The binder covered a patch where two helices of the target lie side by side, edged by loops and carrying a mix of aromatic, small polar and charged side chains. The target was an NAD(P)H-dependent FMN reductase from Umboniibacter, and the starting design was a 78-residue minibinder that met it with two helices.

Target sequence: MKILAFGASSSSTSINQQFACFTASAIADSFTAVSLKDFDCPLYSADEEAANGIPENALQFLGLINEADLLIISFAEHNGSYTAAYKNLFDWMSRHQQKVFSEKRVVLLATSPGPGGAQNVLKQAEASMPFFGASVLASFSLPSFYTSFSAEAFKLVTDEHFQRFDVFTTSVIEQL

Starting binder: MSEEERRKEELKKRWSEAKKEQLKVSGELQERIRELKREAKENGGVPSEKLEEVERLRKRLYEIWDEISRLYMELYMQ

The predicted pose of the binder on its target:
Amino acid sequence: MKILAFGASSSSTSINQQFACFTASAIADSFTAVSLKDFDCPLYSADEEAANGIPENALQFLGLINEADLLIISFAEHNGSYTAAYKNLFDWMSRHQQKVFSEKRVVLLATSPGPGGAQNVLKQAEASMPFFGASVLASFSLPSFYTSFSAEAFKLVTDEHFQRFDVFTTSVIEQL
Amino acid sequence: MSEEERRKEELKKRWSEAKKEQLKVSGELQERIRELKREAKENGGVPSEKLEEVERLRKRLYEIWDEISRLYMELYMQ
Repeated sequence: MKILAFGASSSSTSINQQFACFTASAIADSFTAVSLKDFDCPLYSADEEAANGIPENALQFLGLINEADLLIISFAEHNGSYTAAYKNLFDWMSRHQQKVFSEKRVVLLATSPGPGGAQNVLKQAEASMPFFGASVLASFSLPSFYTSFSAEAFKLVTDEHFQRFDVFTTSVIEQL
Repeated sequence: MSEEERRKEELKKRWSEAKKEQLKVSGELQERIRELKREAKENGGVPSEKLEEVERLRKRLYEIWDEISRLYMELYMQ
């Protein structure tokens, strides 16, 4: 099974990248992790597409998606929605393949420093993924990342989130 | 097979064994919790022995997850 994990974040210190990798490590003994920073694309516009075509970085990222059996994506929330970096990459990929996530199983995550846990972007992603061909296996929001997760120990550190996460990963594994 | 490759294979085997145990203990814990909720609703209380069993399973589950984290860090983080 080929698993692709990434944070849908523009930050160099992405907590969503960390949470996506942590969740992938909890589900399988191997996975591929990528960072949106390695797939920078010019801002999408019809003029840019007409002048220069679809960026190679967008085609390469879509290739990784198409090769995967399972996607594990953790969404950062900017102003109640996707980050600009994710939306831009997605829009470019959709110019080549409208069903960006065609026939992919997806696990959707979100985390934030605050108590909201990026729930708005997570709900947006859950609602839209089927329109782009994905089958959503489960979703999980981790509030208050810096007090809920230890990067040093690579683990969840509060009983509440630990228990919820254990139930969540068990459910995902049962569907694989 | 090199020494580093043998070490990684052993760590992956231990991760797989820990994951199997985690799933077994998680399933057992969830079943005991369902039984506790049913008994509390029907009888207005729960025997202390059953509460202690649930707490033992939670402690064991935490230990297994801690081992999984240590194995992952050893495999992929230096």

All structures and outcomes here were computed, with no affinity measurements behind them. Each candidate made one replacement in the current lead, the best design up to that point, and was compared with it.

## Candidate 1: G27R

Predicted engagement of the target intensified with G27R. Gly27, in the binder's first helix, had made no steady contact, whereas arginine reached the target's Glu174 and formed a salt bridge. The new charge pair probably helped, and arginine also generally suits a helix better than glycine does. This candidate became the current lead.

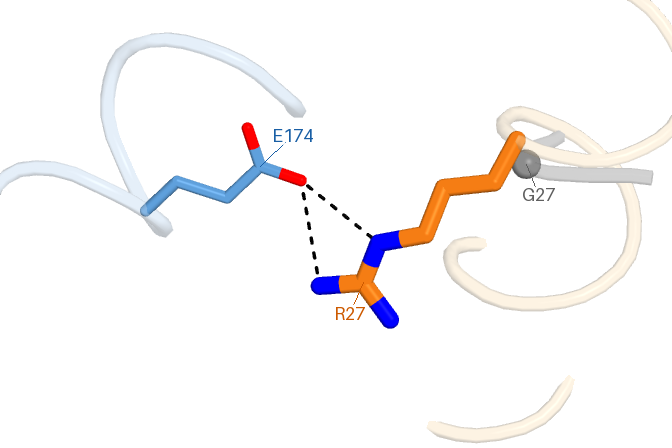
G27R beside the target's Glu174, with the old side chain in gray, the new one in orange and target residues in blue. Dashes in these pictures mark polar contacts in a single prediction; the description keeps to bonds found in a majority of the models.

## Candidate 2: Y62R

The computed consequence of Y62R for complex formation was a gain. In the binder's second helix, Tyr62 had hydrogen-bonded to the target's Asp159 and rested against both it and Phe162. Arginine kept the Phe162 contact, made a salt bridge with Asp159 and hydrogen-bonded to the backbone of Leu156. The binder's Trp65 also settled against the target's Asp166. A flexible, positive side chain may have fitted this acidic spot better than a rigid ring. Y62R joined G27R in the current lead.

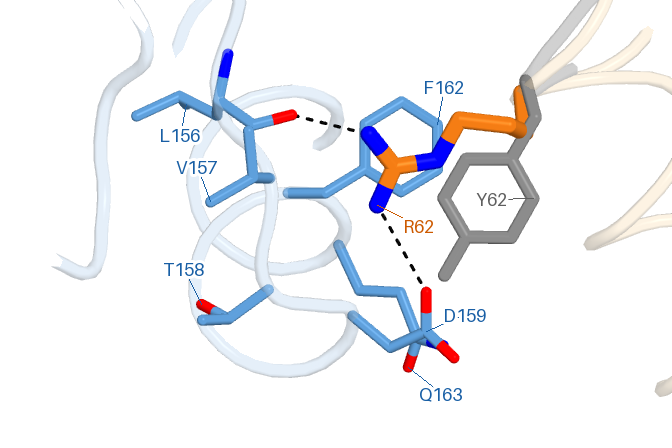
Y62R with the target's Leu156, Asp159, Phe162 and their neighbors.

## Candidate 3: D66K

Honestly, the D66K mutant looked like a big step backward in the predictions. Asp66, on the second helix, had formed a salt bridge with Lys155 in a target loop, which the new lysine only grazed. Turning an attractive pair into two positive charges was the likely cost, and Asp66 stayed.

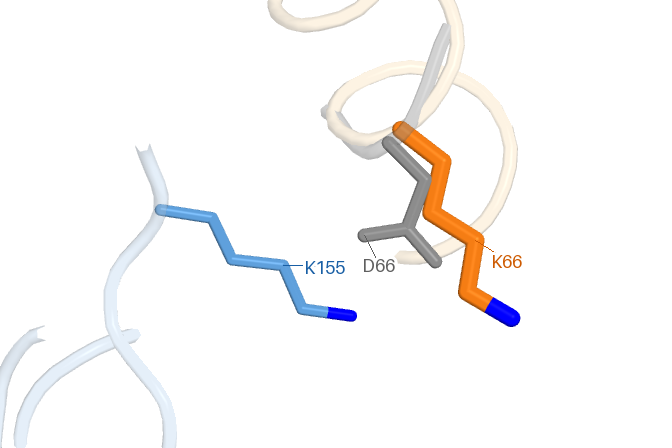
D66K next to the target's Lys155.

## Candidate 4: K19Y

Modelled engagement waned sharply with K19Y. Lys19, on the first helix, had hydrogen-bonded to the backbone of the target's Ala26 and leaned on Ile173. With tyrosine, the complex could not be modelled with confidence, so there were no reliable new contacts to compare. A bulky ring may have been a poor substitute for a slender chain tipped with an amine. The replacement was dropped.

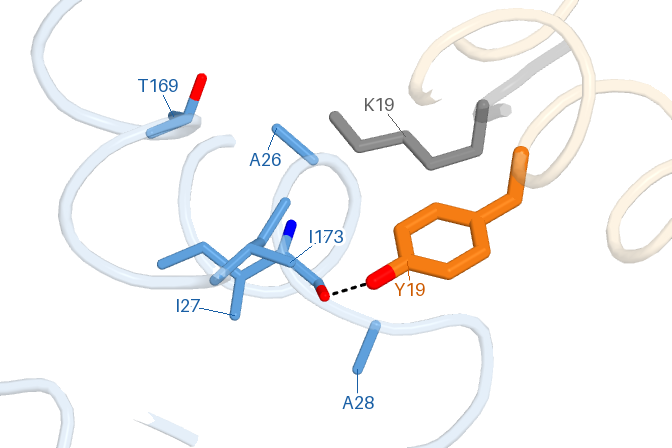
K19Y near the target's Ala26, Ile27, Ala28 and Ile173.

## Candidate 5: S69I

For predicted complex formation, S69I made little difference. Ser69, on the second helix, had hydrogen-bonded to the backbone of the target's Phe154. Isoleucine lay against Phe154 and Lys155 instead, while the binder's Met73 lost touch with the target's Ala153. The added packing seemed roughly to offset what was lost, and the current lead kept its serine.

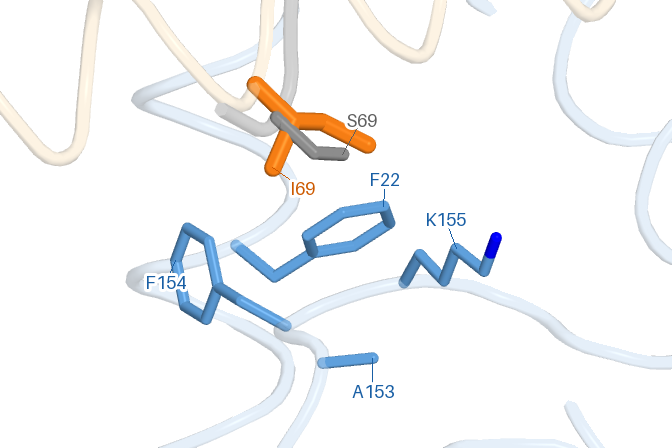
S69I beside the target's Ala153, Phe154 and Lys155.

## Candidate 6: Y72R

The Y72R mutant looked like a wash in the models. Tyr72, further along the second helix, had sat against the target's Ser25, Phe31 and Phe154. Arginine gave up Phe31, retained the other contacts and hydrogen-bonded to the backbone at Ser25 and Asp29. An aromatic ring was apparently unnecessary here, but the replacement offered no clear advantage and was not kept.

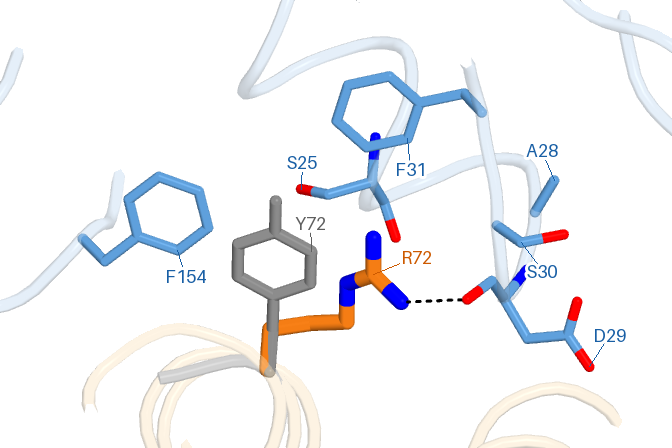
Y72R among the target's Ser25, Asp29, Phe31 and Phe154.

## Candidate 7: S26N

With S26N, predicted engagement fell steeply. The binder's Ser26, on the first helix, had hydrogen-bonded to both Asp166 and Thr170 on a target helix. Asparagine held the bond to Asp166 but merely pressed against Thr170. Nearby, the binder's Gln22 lost its own hydrogen bond to Thr170, and Gln30 came away from the target's Val167. The larger amide probably disturbed a close fit that suited a small hydroxyl. Ser26 remained.

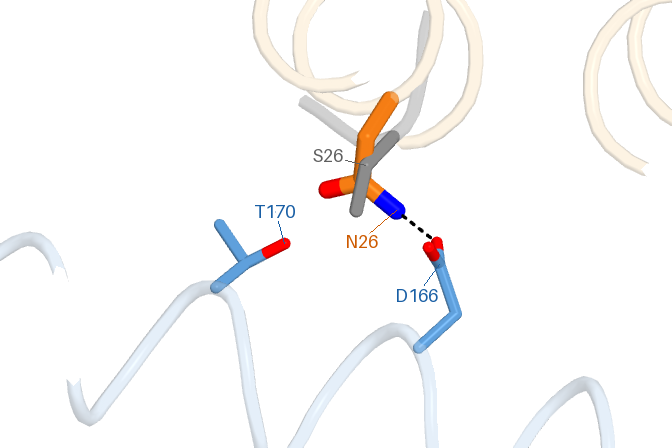
S26N facing the target's Asp166 and Thr170.

## Candidate 8: M73H

M73H brought a computed loss in complex formation. Met73, near the end of the second helix, had nestled against the target's Ala153 and Phe154, whereas histidine only brushed Glu152. A stiffer, more polar ring seemed unable to reproduce methionine's hydrophobic contact with this loop, and it was not carried forward.

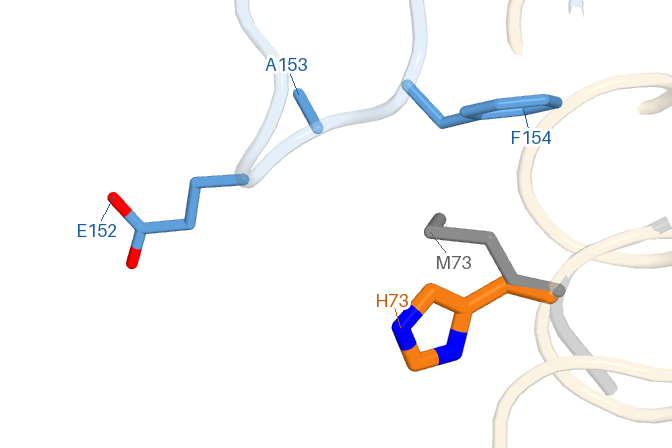
M73H by the target loop bearing Glu152, Ala153 and Phe154.

## Candidate 9: L23K

Judged by the prediction, L23K was a step backward. Leu23, on the first helix, had covered the target's Thr170 and Ile173. Lysine reached only Ile173, and the binder's Trp65 lost contact with the target's Thr169. Putting a charge on this largely nonpolar patch probably loosened the packing, and leucine stayed in place.

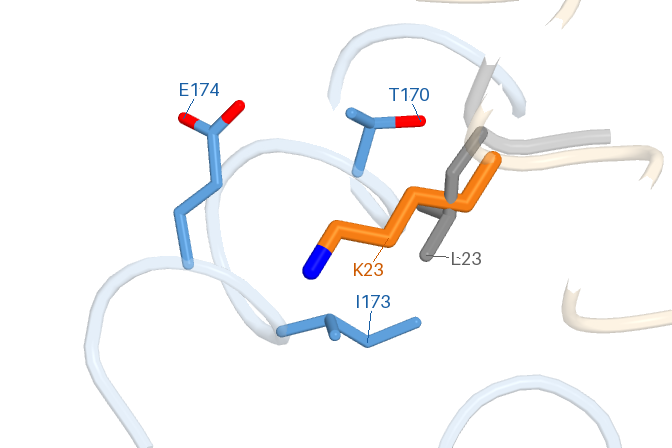
L23K opposite the target's Thr170, Ile173 and Glu174.

## Candidate 10: R62I

Predicted engagement by the R62I variant persisted essentially unchanged. Isoleucine preserved the packing on the target's Phe162 but gave up the salt bridge to Asp159 and the backbone bond to Leu156. The binder's Trp65 also lost its packing against the target's Asp166 and Thr169. These losses did not explain the even result, which suggested that the salt bridge was dispensable and could not be the whole reason arginine had beaten tyrosine. The current lead retained Arg62.

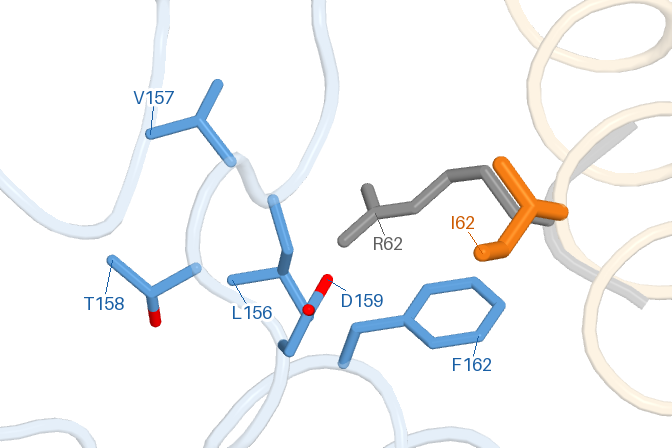
R62I with the target's Leu156, Asp159 and Phe162.

## Candidate 11: K19R

The modelled effect of K19R on complex formation was a loss. Arginine preserved lysine's charge and its contact with the target's Ile173, but the backbone hydrogen bond moved from Ala26 to Ile27. Positive charge alone was apparently insufficient, and lysine's reach and compact tip may have mattered too. Lys19 was kept.

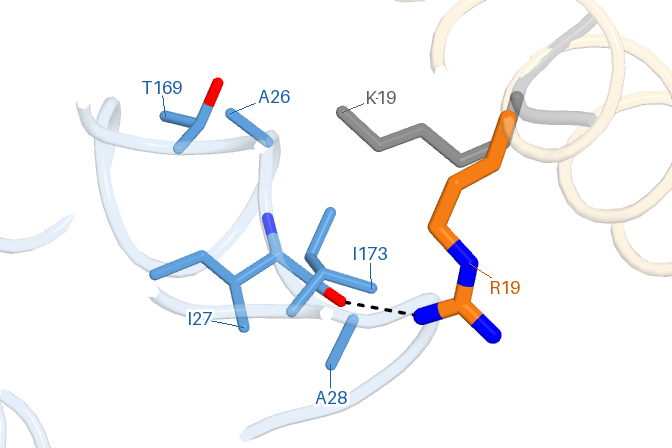
K19R near the target's Ala26, Ile27 and Ile173.

## Candidate 12: Q22R

The Q22R mutant looked like an improvement in the predictions. Gln22, on the first helix, had hydrogen-bonded to the target's Asp166 and Thr170. Arginine maintained the Thr170 bond, formed a salt bridge with Asp166 and lay along Thr169. It plausibly gained by adding charge pairing and packing while preserving the existing partners. The current lead now carried G27R/Y62R/Q22R.

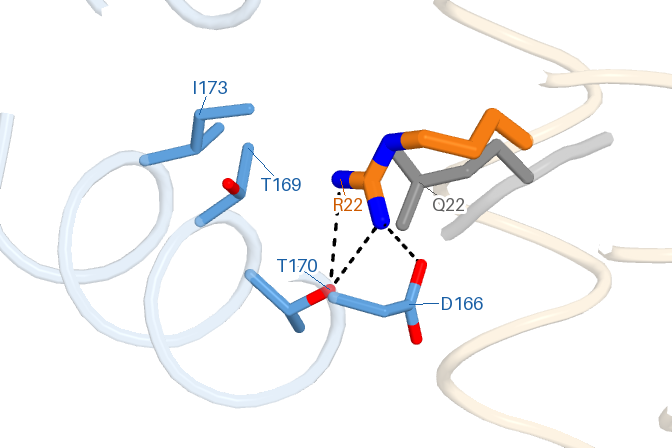
Q22R alongside the target's Asp166, Thr169 and Thr170.

## Candidate 13: K19E

Computed engagement weakened with K19E. In the model of the current lead, the binder's Lys19 now formed a salt bridge with the target's Asp29, hydrogen-bonded to the backbone at Ser25 and Ala28, and rested on Ala26. Glutamate made only glancing contact with Ala26 and Ile173. Elsewhere on the binder, Trp15 shifted toward the target's Ile27 and Ala28, Ser16 lost its bond to Asp29, and Arg22 left Thr169. An acidic side chain was probably ill suited to a site lined by a carboxylate and backbone carbonyls, and lysine stayed.

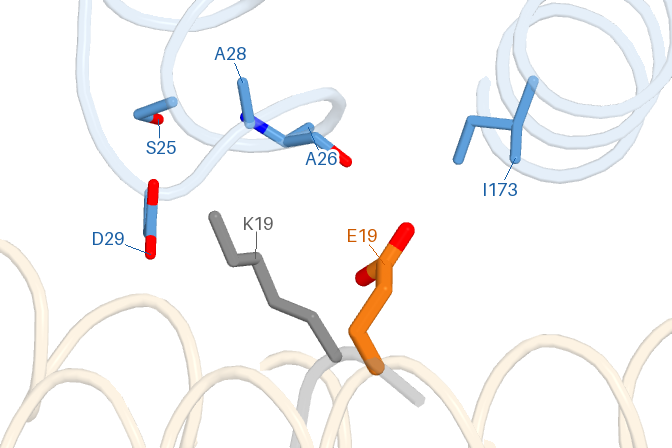
K19E near the target's Ser25, Ala26, Ala28 and Asp29.

## Candidate 14: L23M

L23M made no real difference to predicted complex formation. The binder's Leu23 touched the target's Thr170 in the current lead, and methionine extended that contact to Ile173 and Glu174. The wider reach brought no clear benefit. Taken with the lysine result, this suggested that staying hydrophobic and covering Thr170 mattered more than exact shape. Leu23 was retained.

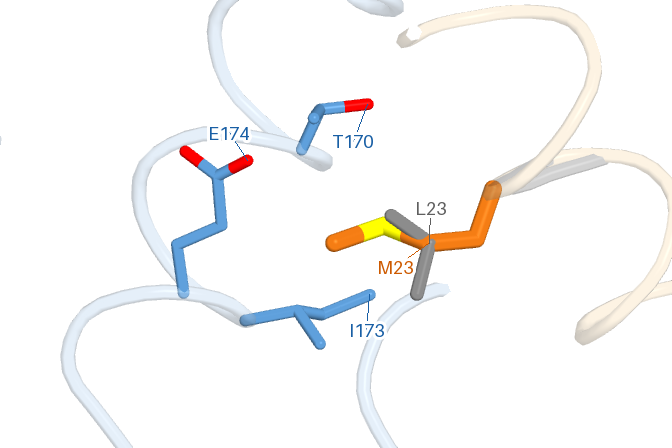
L23M opposite the target's Thr170, Ile173 and Glu174.

## Candidate 15: Y72V

Honestly, Y72V looked like a wash in the calculations. The binder's Tyr72 lay against the target's Ser25 and Phe154, and the much smaller valine kept only Phe154. Tyrosine, arginine and valine all shared that contact, which may have been all this position needed to supply. The current lead did not change.

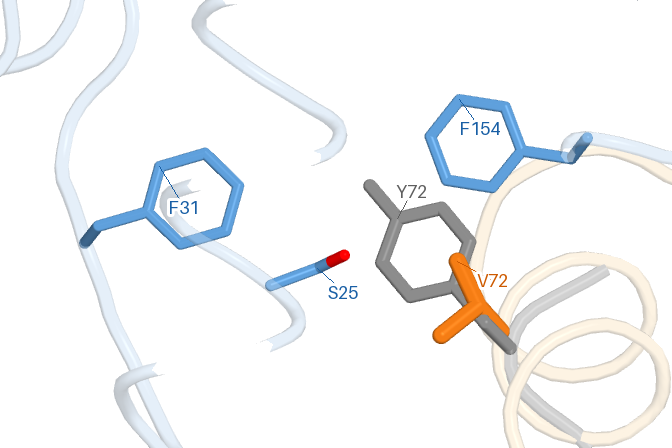
Y72V among the target's Ser25, Phe31 and Phe154.

## Candidate 16: M77F

Modelled engagement held about level with M77F. Met77, at the tail of the second helix, had touched the target's Phe154, while phenylalanine found no steady partner. That peripheral contact seemed to contribute little, and the replacement was not adopted.

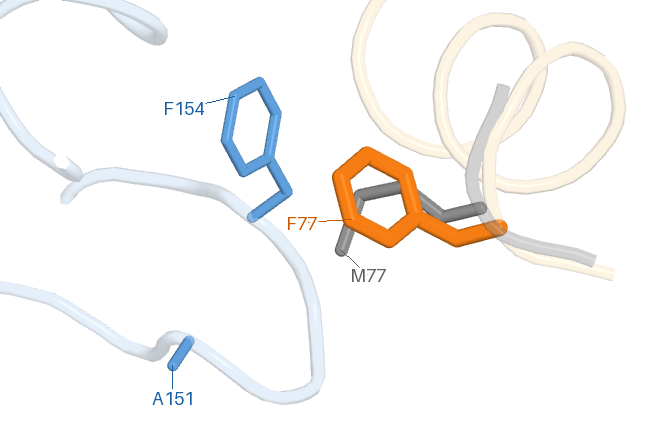
M77F near the target's Ala151 and Phe154.

## The resulting design

The best design overall was candidate 12, carrying Q22R/G27R/Y62R. It was predicted to bind far better than the starting design, with a confidently modelled interface.

Final binder: MSEEERRKEELKKRWSEAKKERLKVSRELQERIRELKREAKENGGVPSEKLEEVERLRKRLREIWDEISRLYMELYMQ

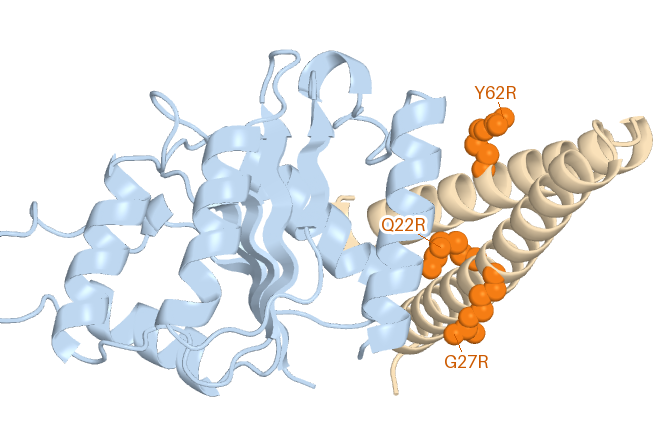
The whole final complex, with the target in pale blue, the binder in pale orange and the side chains that differ from the start as orange spheres.

## What this target wanted

The predictions favored arginines at binder positions 22, 27 and 62, facing the target's Asp166, Glu174 and Asp159, although isoleucine served about as well at 62. Charge had to match the local partner: opposite the target's Lys155, the models strongly preferred Asp66 to lysine. The binder's Trp65 lay at the center, against the target's Ala26, Phe162, Phe165, Asp166 and Thr169, with Leu61 beside it, but neither was varied.

The models also favored a small hydroxyl at binder position 26 to bridge the target's Asp166 and Thr170, and lysine at 19 for the backbone near Ala26 and the charge on Asp29. Hydrophobic side chains did best at 23, over Thr170, and at 73, against Ala153 and Phe154. Positions 69, 72 and 77 tolerated the replacements tried. The choices to avoid, by these predictions, were tyrosine, arginine or glutamate at 19, asparagine at 26, lysine at 23 or 66, and histidine at 73.